The starting design is a nanobody directed at a protein from the group of histone acetyltransferase HPA2 and related acetyltransferases.

Target sequence: MEFRVAEYADFQSVAQLHAESWQTAYKGIMRQSYLDETVLEDKQLIWQTRLLNPPFSQHVLVAEEDGKLLGFICLFGNHNVDYGTIIDNLHVTPEAQRRGIAKQLIIQAVKWAEKFYPDNGVFLEVLADNANAIKFYEALGGNRELKQRMESPCGKYLDEYLYTWKRPAELSEGCNVLA

Starting design: EVQLVESGGGLVQPGGSLRLSCAASGFTFDGYADYWVRQAPGKGLEWVATIRDASGSTYYVDSVKGRFTISRDNAKKSLYLQMNSLRAEDTAVYYCARDVSSSPSGNGGNMSFLYRGQGTLVTVSS

Every structure and outcome here is a computed view of the interface, not a laboratory measurement. Numbering is sequential along each chain and follows no antibody scheme.

The binder lies along a target helix, with its Tyr35 and Trp47 against target Thr49 and its Arg52 hydrogen-bonded to backbone at the helix's end. Binder Asp99 and Arg116 form salt bridges with target Arg50 and Asp42, respectively, while CDR3 reaches across to target Trp22 and Pro153. Each trial makes a change to the template, the best binder so far.

## Trial 1: Asp30Ser

Problem: Asp30, in CDR1, has no steady contact with the target. What does Asp30Ser do?

Solution: Predicted affinity rises, and Ser30 enters the template. Serine makes no steady contact either, but the pose shifts, bringing binder Asp99 against target Ile46 and parting binder Trp47 from target Thr49. Any benefit seems indirect.

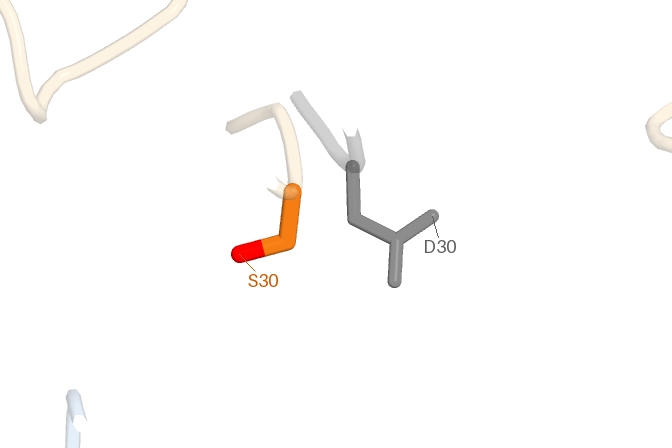
Asp30Ser, with the old side chain gray and the new one orange; target residues, blue in other close-ups, are too distant to appear. Only one of the repeated predictions is pictured each time, with dashes for its possible hydrogen bonds; the description keeps to bonds found in a majority of the models.

## Trial 2: Tyr32Asn

Problem: Tyr32, in CDR1, rests against target Arg50 and Phe76 and hydrogen-bonds to Gln58. How does Tyr32Asn fare?

Solution: It is predicted to be neutral, and the template keeps tyrosine. Asparagine retains only the Phe76 contact, but gains elsewhere, including binder Arg52 against target Pro55, may compensate.

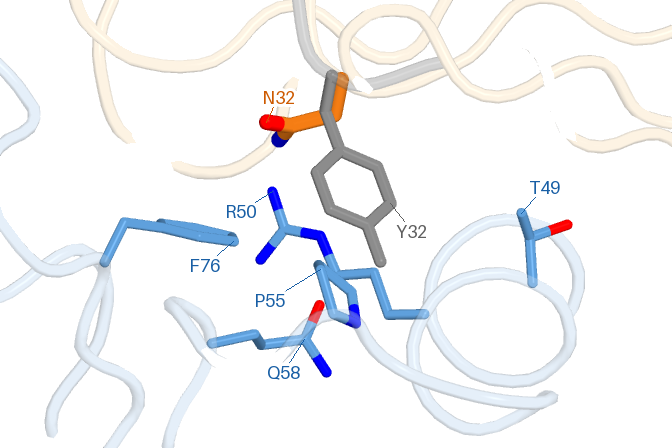
Tyr32Asn with target Arg50, Gln58 and Phe76.

## Trial 3: Arg52Glu

Problem: Arg52, in CDR2, hydrogen-bonds to the backbone of target Thr49, Leu52 and Asn53. What follows from Arg52Glu?

Solution: Predicted affinity is lower. In a shifted pose, glutamate meets target Pro55 and hydrogen-bonds to Ser57. It cannot donate hydrogen bonds to backbone carbonyls as arginine does, which probably explains the loss.

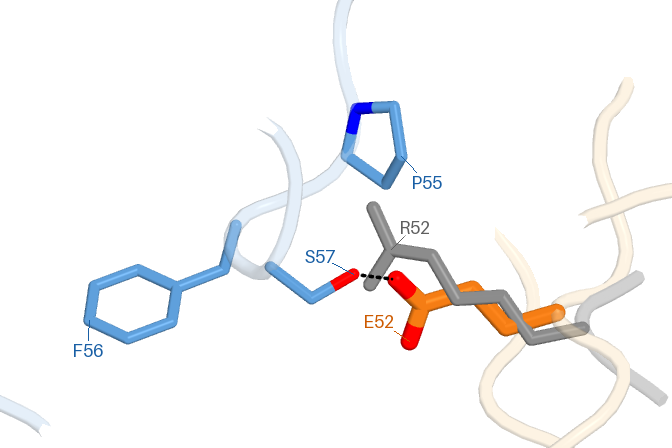
Arg52Glu with target Pro55, Phe56 and Ser57, the old binder laid onto the new pose.

## Trial 4: Asp99Trp

Problem: Asp99, in CDR3, touches target Ile46 and forms a salt bridge with Arg50. What happens with Asp99Trp?

Solution: Predicted affinity falls sharply, and the binder cannot be placed reliably. Tryptophan removes the charge pairing and may also crowd the helix.

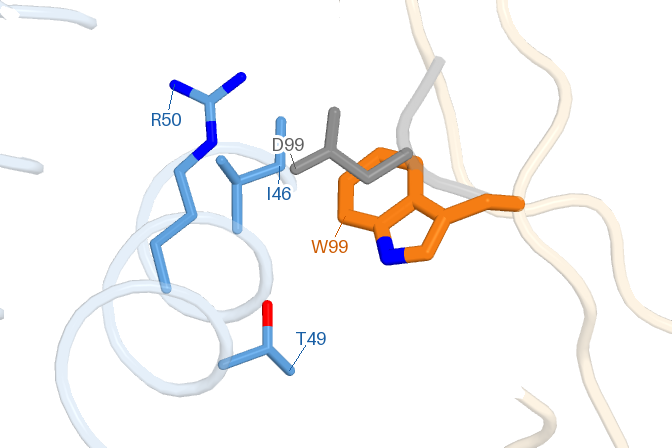
Asp99Trp with target Ile46, Thr49 and Arg50.

## Trial 5: Tyr115Leu

Problem: Tyr115, in CDR3, lies against target Pro153 and hydrogen-bonds to the Glu151 backbone. How does Tyr115Leu compare?

Solution: The change is expected to hurt. Leucine finds no lasting target contact, plausibly because it lacks both a ring to cover the proline and a hydroxyl to reach the backbone.

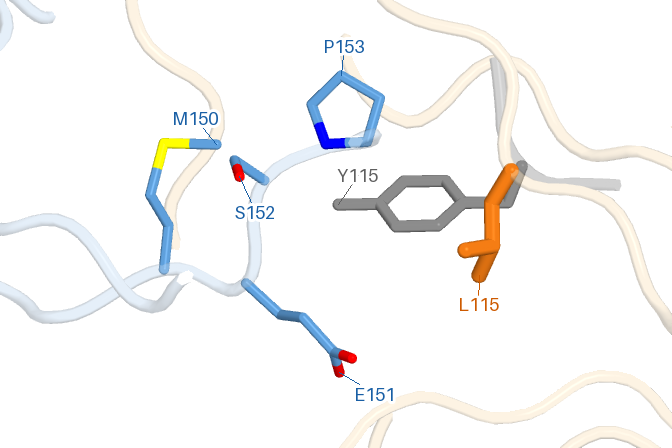
Tyr115Leu with target Glu151 and Pro153.

## Trial 6: Arg52Ser

Problem: Binder Arg52 holds the target backbone at Thr49, Leu52 and Asn53. What does Arg52Ser do?

Solution: It is predicted to impair binding severely, leaving the pose uncertain. Serine can donate a hydrogen bond, but is probably too short to span these backbone groups.

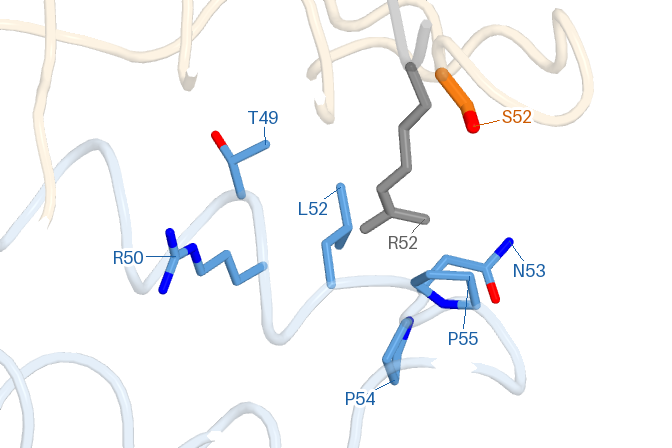
Arg52Ser with target Thr49, Leu52 and Asn53.

## Trial 7: Ser101Gly

Problem: Ser101, in CDR3, lightly brushes target Arg50, Phe76, His79 and Asp88. What comes of Ser101Gly?

Solution: Predicted affinity falls. Glycine grazes the same residues, but the pose moves and binder Arg52 loses its bonds to target Thr49 and Leu52. Added loop flexibility may unsettle contacts some distance away.

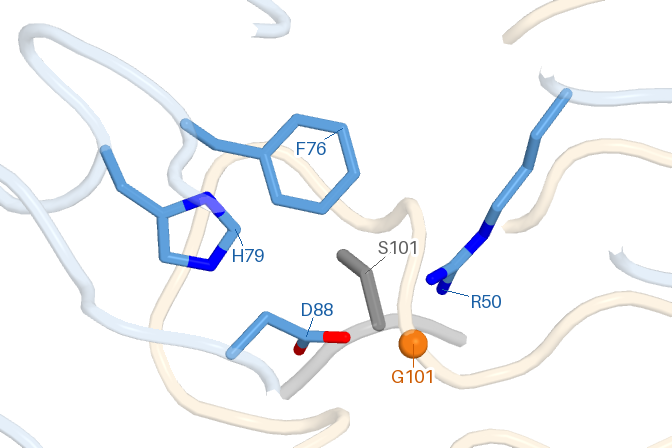
Ser101Gly with target Arg50, Phe76, His79 and Asp88.

## Trial 8: Tyr35Ser

Problem: Tyr35, in CDR1, leans on target Thr49. How does Tyr35Ser fare?

Solution: The change is predicted to be deleterious. Serine hardly reaches Thr49, and although binder Trp47 now meets that residue, binder Tyr32 loses target Phe76. The larger ring likely helps seat the binder on the helix.

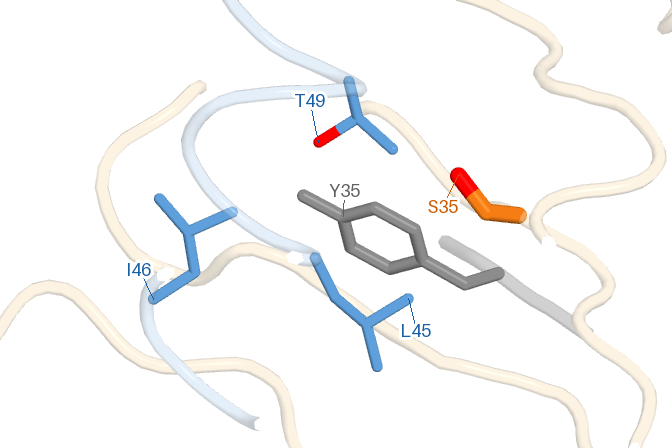
Tyr35Ser with target Leu45, Ile46 and Thr49.

## Trial 9: Asp99Gly

Problem: Binder Asp99 pairs with target Arg50 while touching Ile46. What is the effect of Asp99Gly?

Solution: Predicted affinity is lower, and no dependable pose emerges. Glycine adds no bulk, so losing the aspartate and its salt bridge appears costly even without crowding.

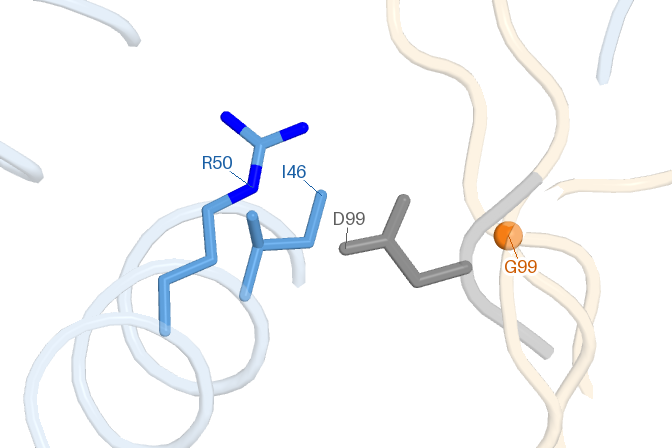
Asp99Gly with target Ile46 and Arg50.

## Trial 10: Leu114His

Problem: Leu114, in CDR3, nestles against target Asp42, Leu45 and Ile46. What does Leu114His do?

Solution: It is expected to hurt badly, and the binder's placement becomes unclear. A flat, polar imidazole probably suits this largely nonpolar patch of helix less well than leucine does.

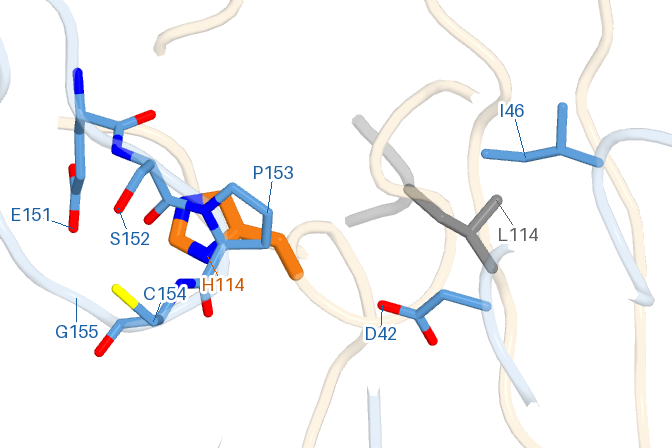
Leu114His laid onto the template's pose, with target Asp42, Ile46 and Pro153.

## Trial 11: Ser112Gln

Problem: Ser112, in CDR3, touches target Ile46 and hydrogen-bonds to Arg50, Asp88 and Asn89, while its backbone bonds to Lys43. How does Ser112Gln compare?

Solution: Predicted affinity is about the same, so serine stays. Only the backbone bond survives, while binder Arg52 gains contacts with target Arg50 and Pro55. Either these compensate, or serine's hydrogen bonds contribute little overall.

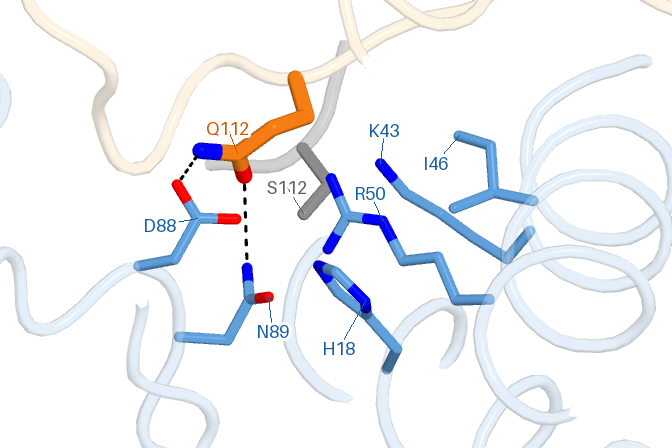
Ser112Gln with target Lys43, Arg50, Asp88 and Asn89.

## Trial 12: Phe113Leu

Problem: Phe113, in CDR3, sits among target Trp22, Met30, Ser152 and Pro153. What follows from Phe113Leu?

Solution: Predicted affinity is far lower, with no trustworthy pose. Leucine is also hydrophobic, so its branched shape may be at fault, though the contacts do not settle this.

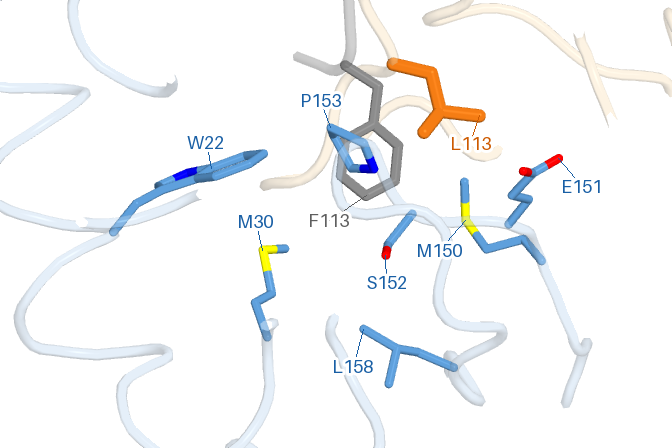
Phe113Leu with target Trp22, Met30, Ser152 and Pro153.

## Trial 13: Tyr115Arg

Problem: Binder Tyr115 covers target Pro153 and bonds to the Glu151 backbone. What happens with Tyr115Arg?

Solution: The change is predicted to be strongly deleterious, and the pose is unresolved. Arginine can donate hydrogen bonds, but its flexible, charged side chain is probably a poor substitute for a ring against proline.

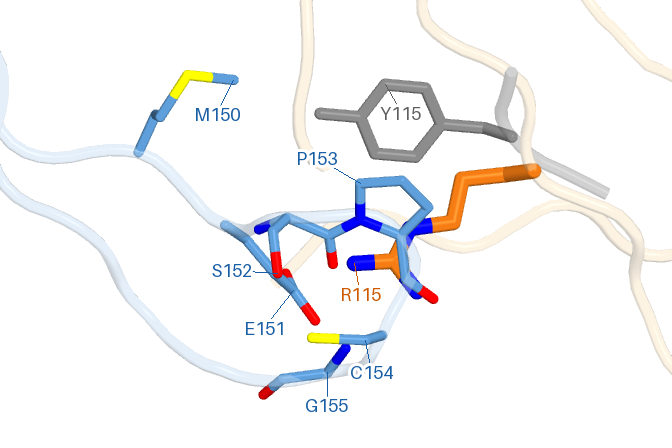
Tyr115Arg laid onto the template's pose, with target Glu151 and Pro153.

## Trial 14: Pro104Met

Problem: Pro104, in CDR3, rests on target Met150. How does Pro104Met fare?

Solution: It is predicted to improve binding, and Met104 joins Ser30 in the template. Methionine only skims target Asn80, but binder Val2 and Tyr35 gain contacts with target Glu151 and Leu45, and the backbone of binder Asn110 bonds to target Glu125. Releasing proline's backbone constraint may let the loop settle better.

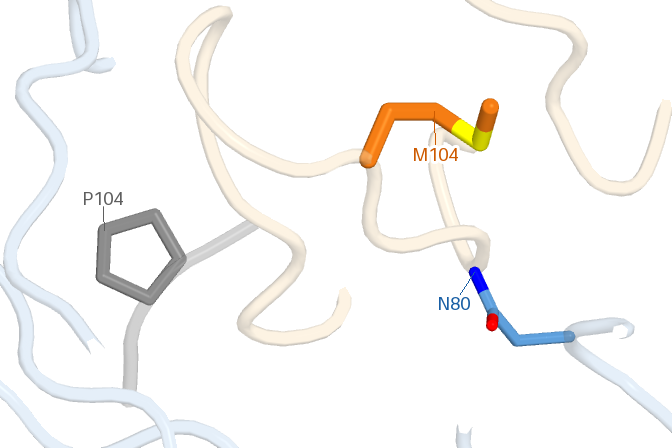
Pro104Met with target Asn80, the old binder laid onto the new pose.

## Trial 15: Phe113Gly

Problem: Binder Phe113 now contacts target Trp22, Met30, Met150, Ser152 and Pro153. What does Phe113Gly do?

Solution: Predicted affinity is far higher, and the template takes Gly113. Glycine merely brushes target Lys43, Ile46 and Pro153, but binder Met104 now lies against target Glu125 and bonds to it through its backbone, as binder Asn110 lets go. Glycine may give CDR3 room or flexibility that leucine does not, although leucine was tried with Pro104 still present.

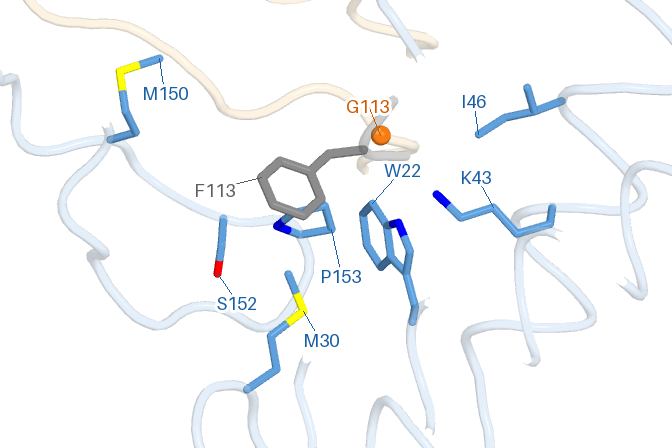
Phe113Gly with target Trp22, Met30, Lys43, Ile46 and Pro153.

## Trial 16: Arg52Val

Problem: Binder Arg52 still bonds to the backbone of target Thr49, Leu52 and Asn53. What comes of Arg52Val?

Solution: The change is predicted to impair binding. Valine scarcely reaches Thr49, and binder Trp47 and Tyr59 lose nearby contacts. As with glutamate and serine, the likely cost is the loss of a long hydrogen-bond donor.

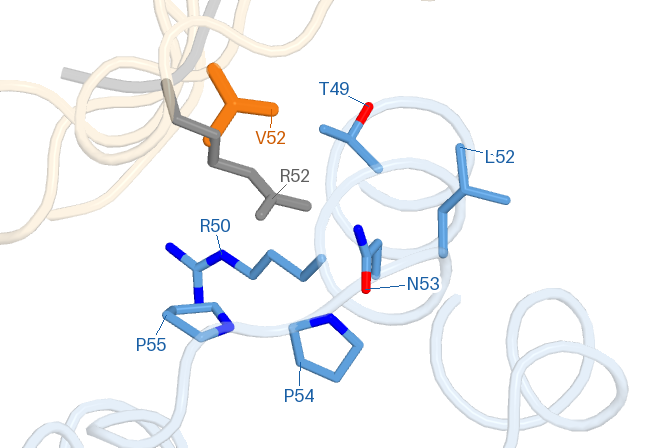
Arg52Val with target Thr49, Leu52 and Asn53.

## Trial 17: Asp99Val

Problem: Binder Asp99 retains its contact with target Ile46 and its salt bridge to Arg50. How does Asp99Val compare?

Solution: Predicted affinity falls steeply. Valine keeps the Ile46 contact but cannot form the salt bridge, and binder Tyr32 loses target Arg50 and Gln58. Together with tryptophan and glycine, this suggests that the negative charge matters.

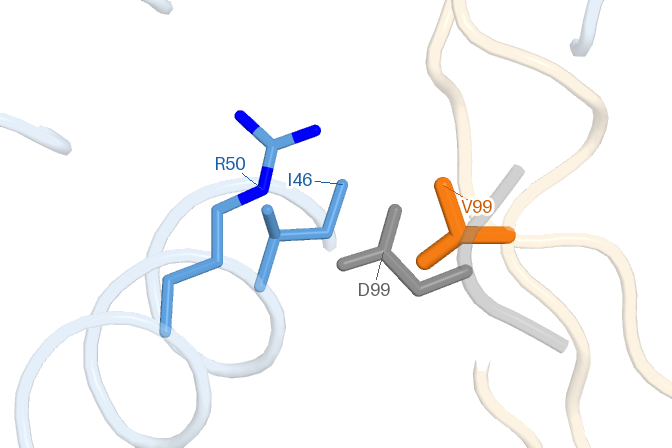
Asp99Val with target Ile46 and Arg50.

## What the predictions favor

The best design is Asp30Ser + Pro104Met + Phe113Gly, with far higher predicted affinity than the start.

Final design: EVQLVESGGGLVQPGGSLRLSCAASGFTFSGYADYWVRQAPGKGLEWVATIRDASGSTYYVDSVKGRFTISRDNAKKSLYLQMNSLRAEDTAVYYCARDVSSSMSGNGGNMSGLYRGQGTLVTVSS

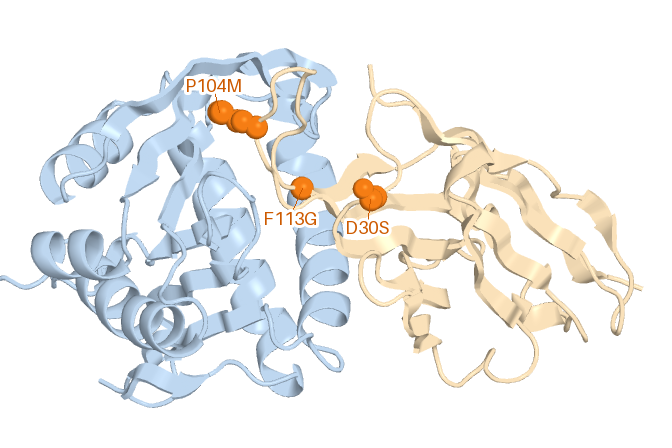
The final complex, with the target pale blue, the binder pale orange and the side chains that differ from the start as orange spheres.

Along the target helix, the predictions favor a binder with a long hydrogen-bond donor, Arg52, at the helix's end and an acid, Asp99, facing target Arg50. Aromatic Tyr35 and aliphatic Leu114 on the binder cover the helix surface, while its Tyr115 supplies a ring and a hydroxyl for target Pro153 and Glu151.

Elsewhere in the binder they favor serine at 30 and 101, glycine at 113 and methionine at 104, which in the final complex lies against target strand residues including Glu125, Leu146, Met150 and Leu162. Binder positions 32 and 112 tolerate the amide side chains tried. The changes to avoid are those that remove the charge at 99, shorten the side chain or reverse its charge at 52, strip the ring from 35 or 115, or put glycine at 101, leucine at 113 or histidine at 114.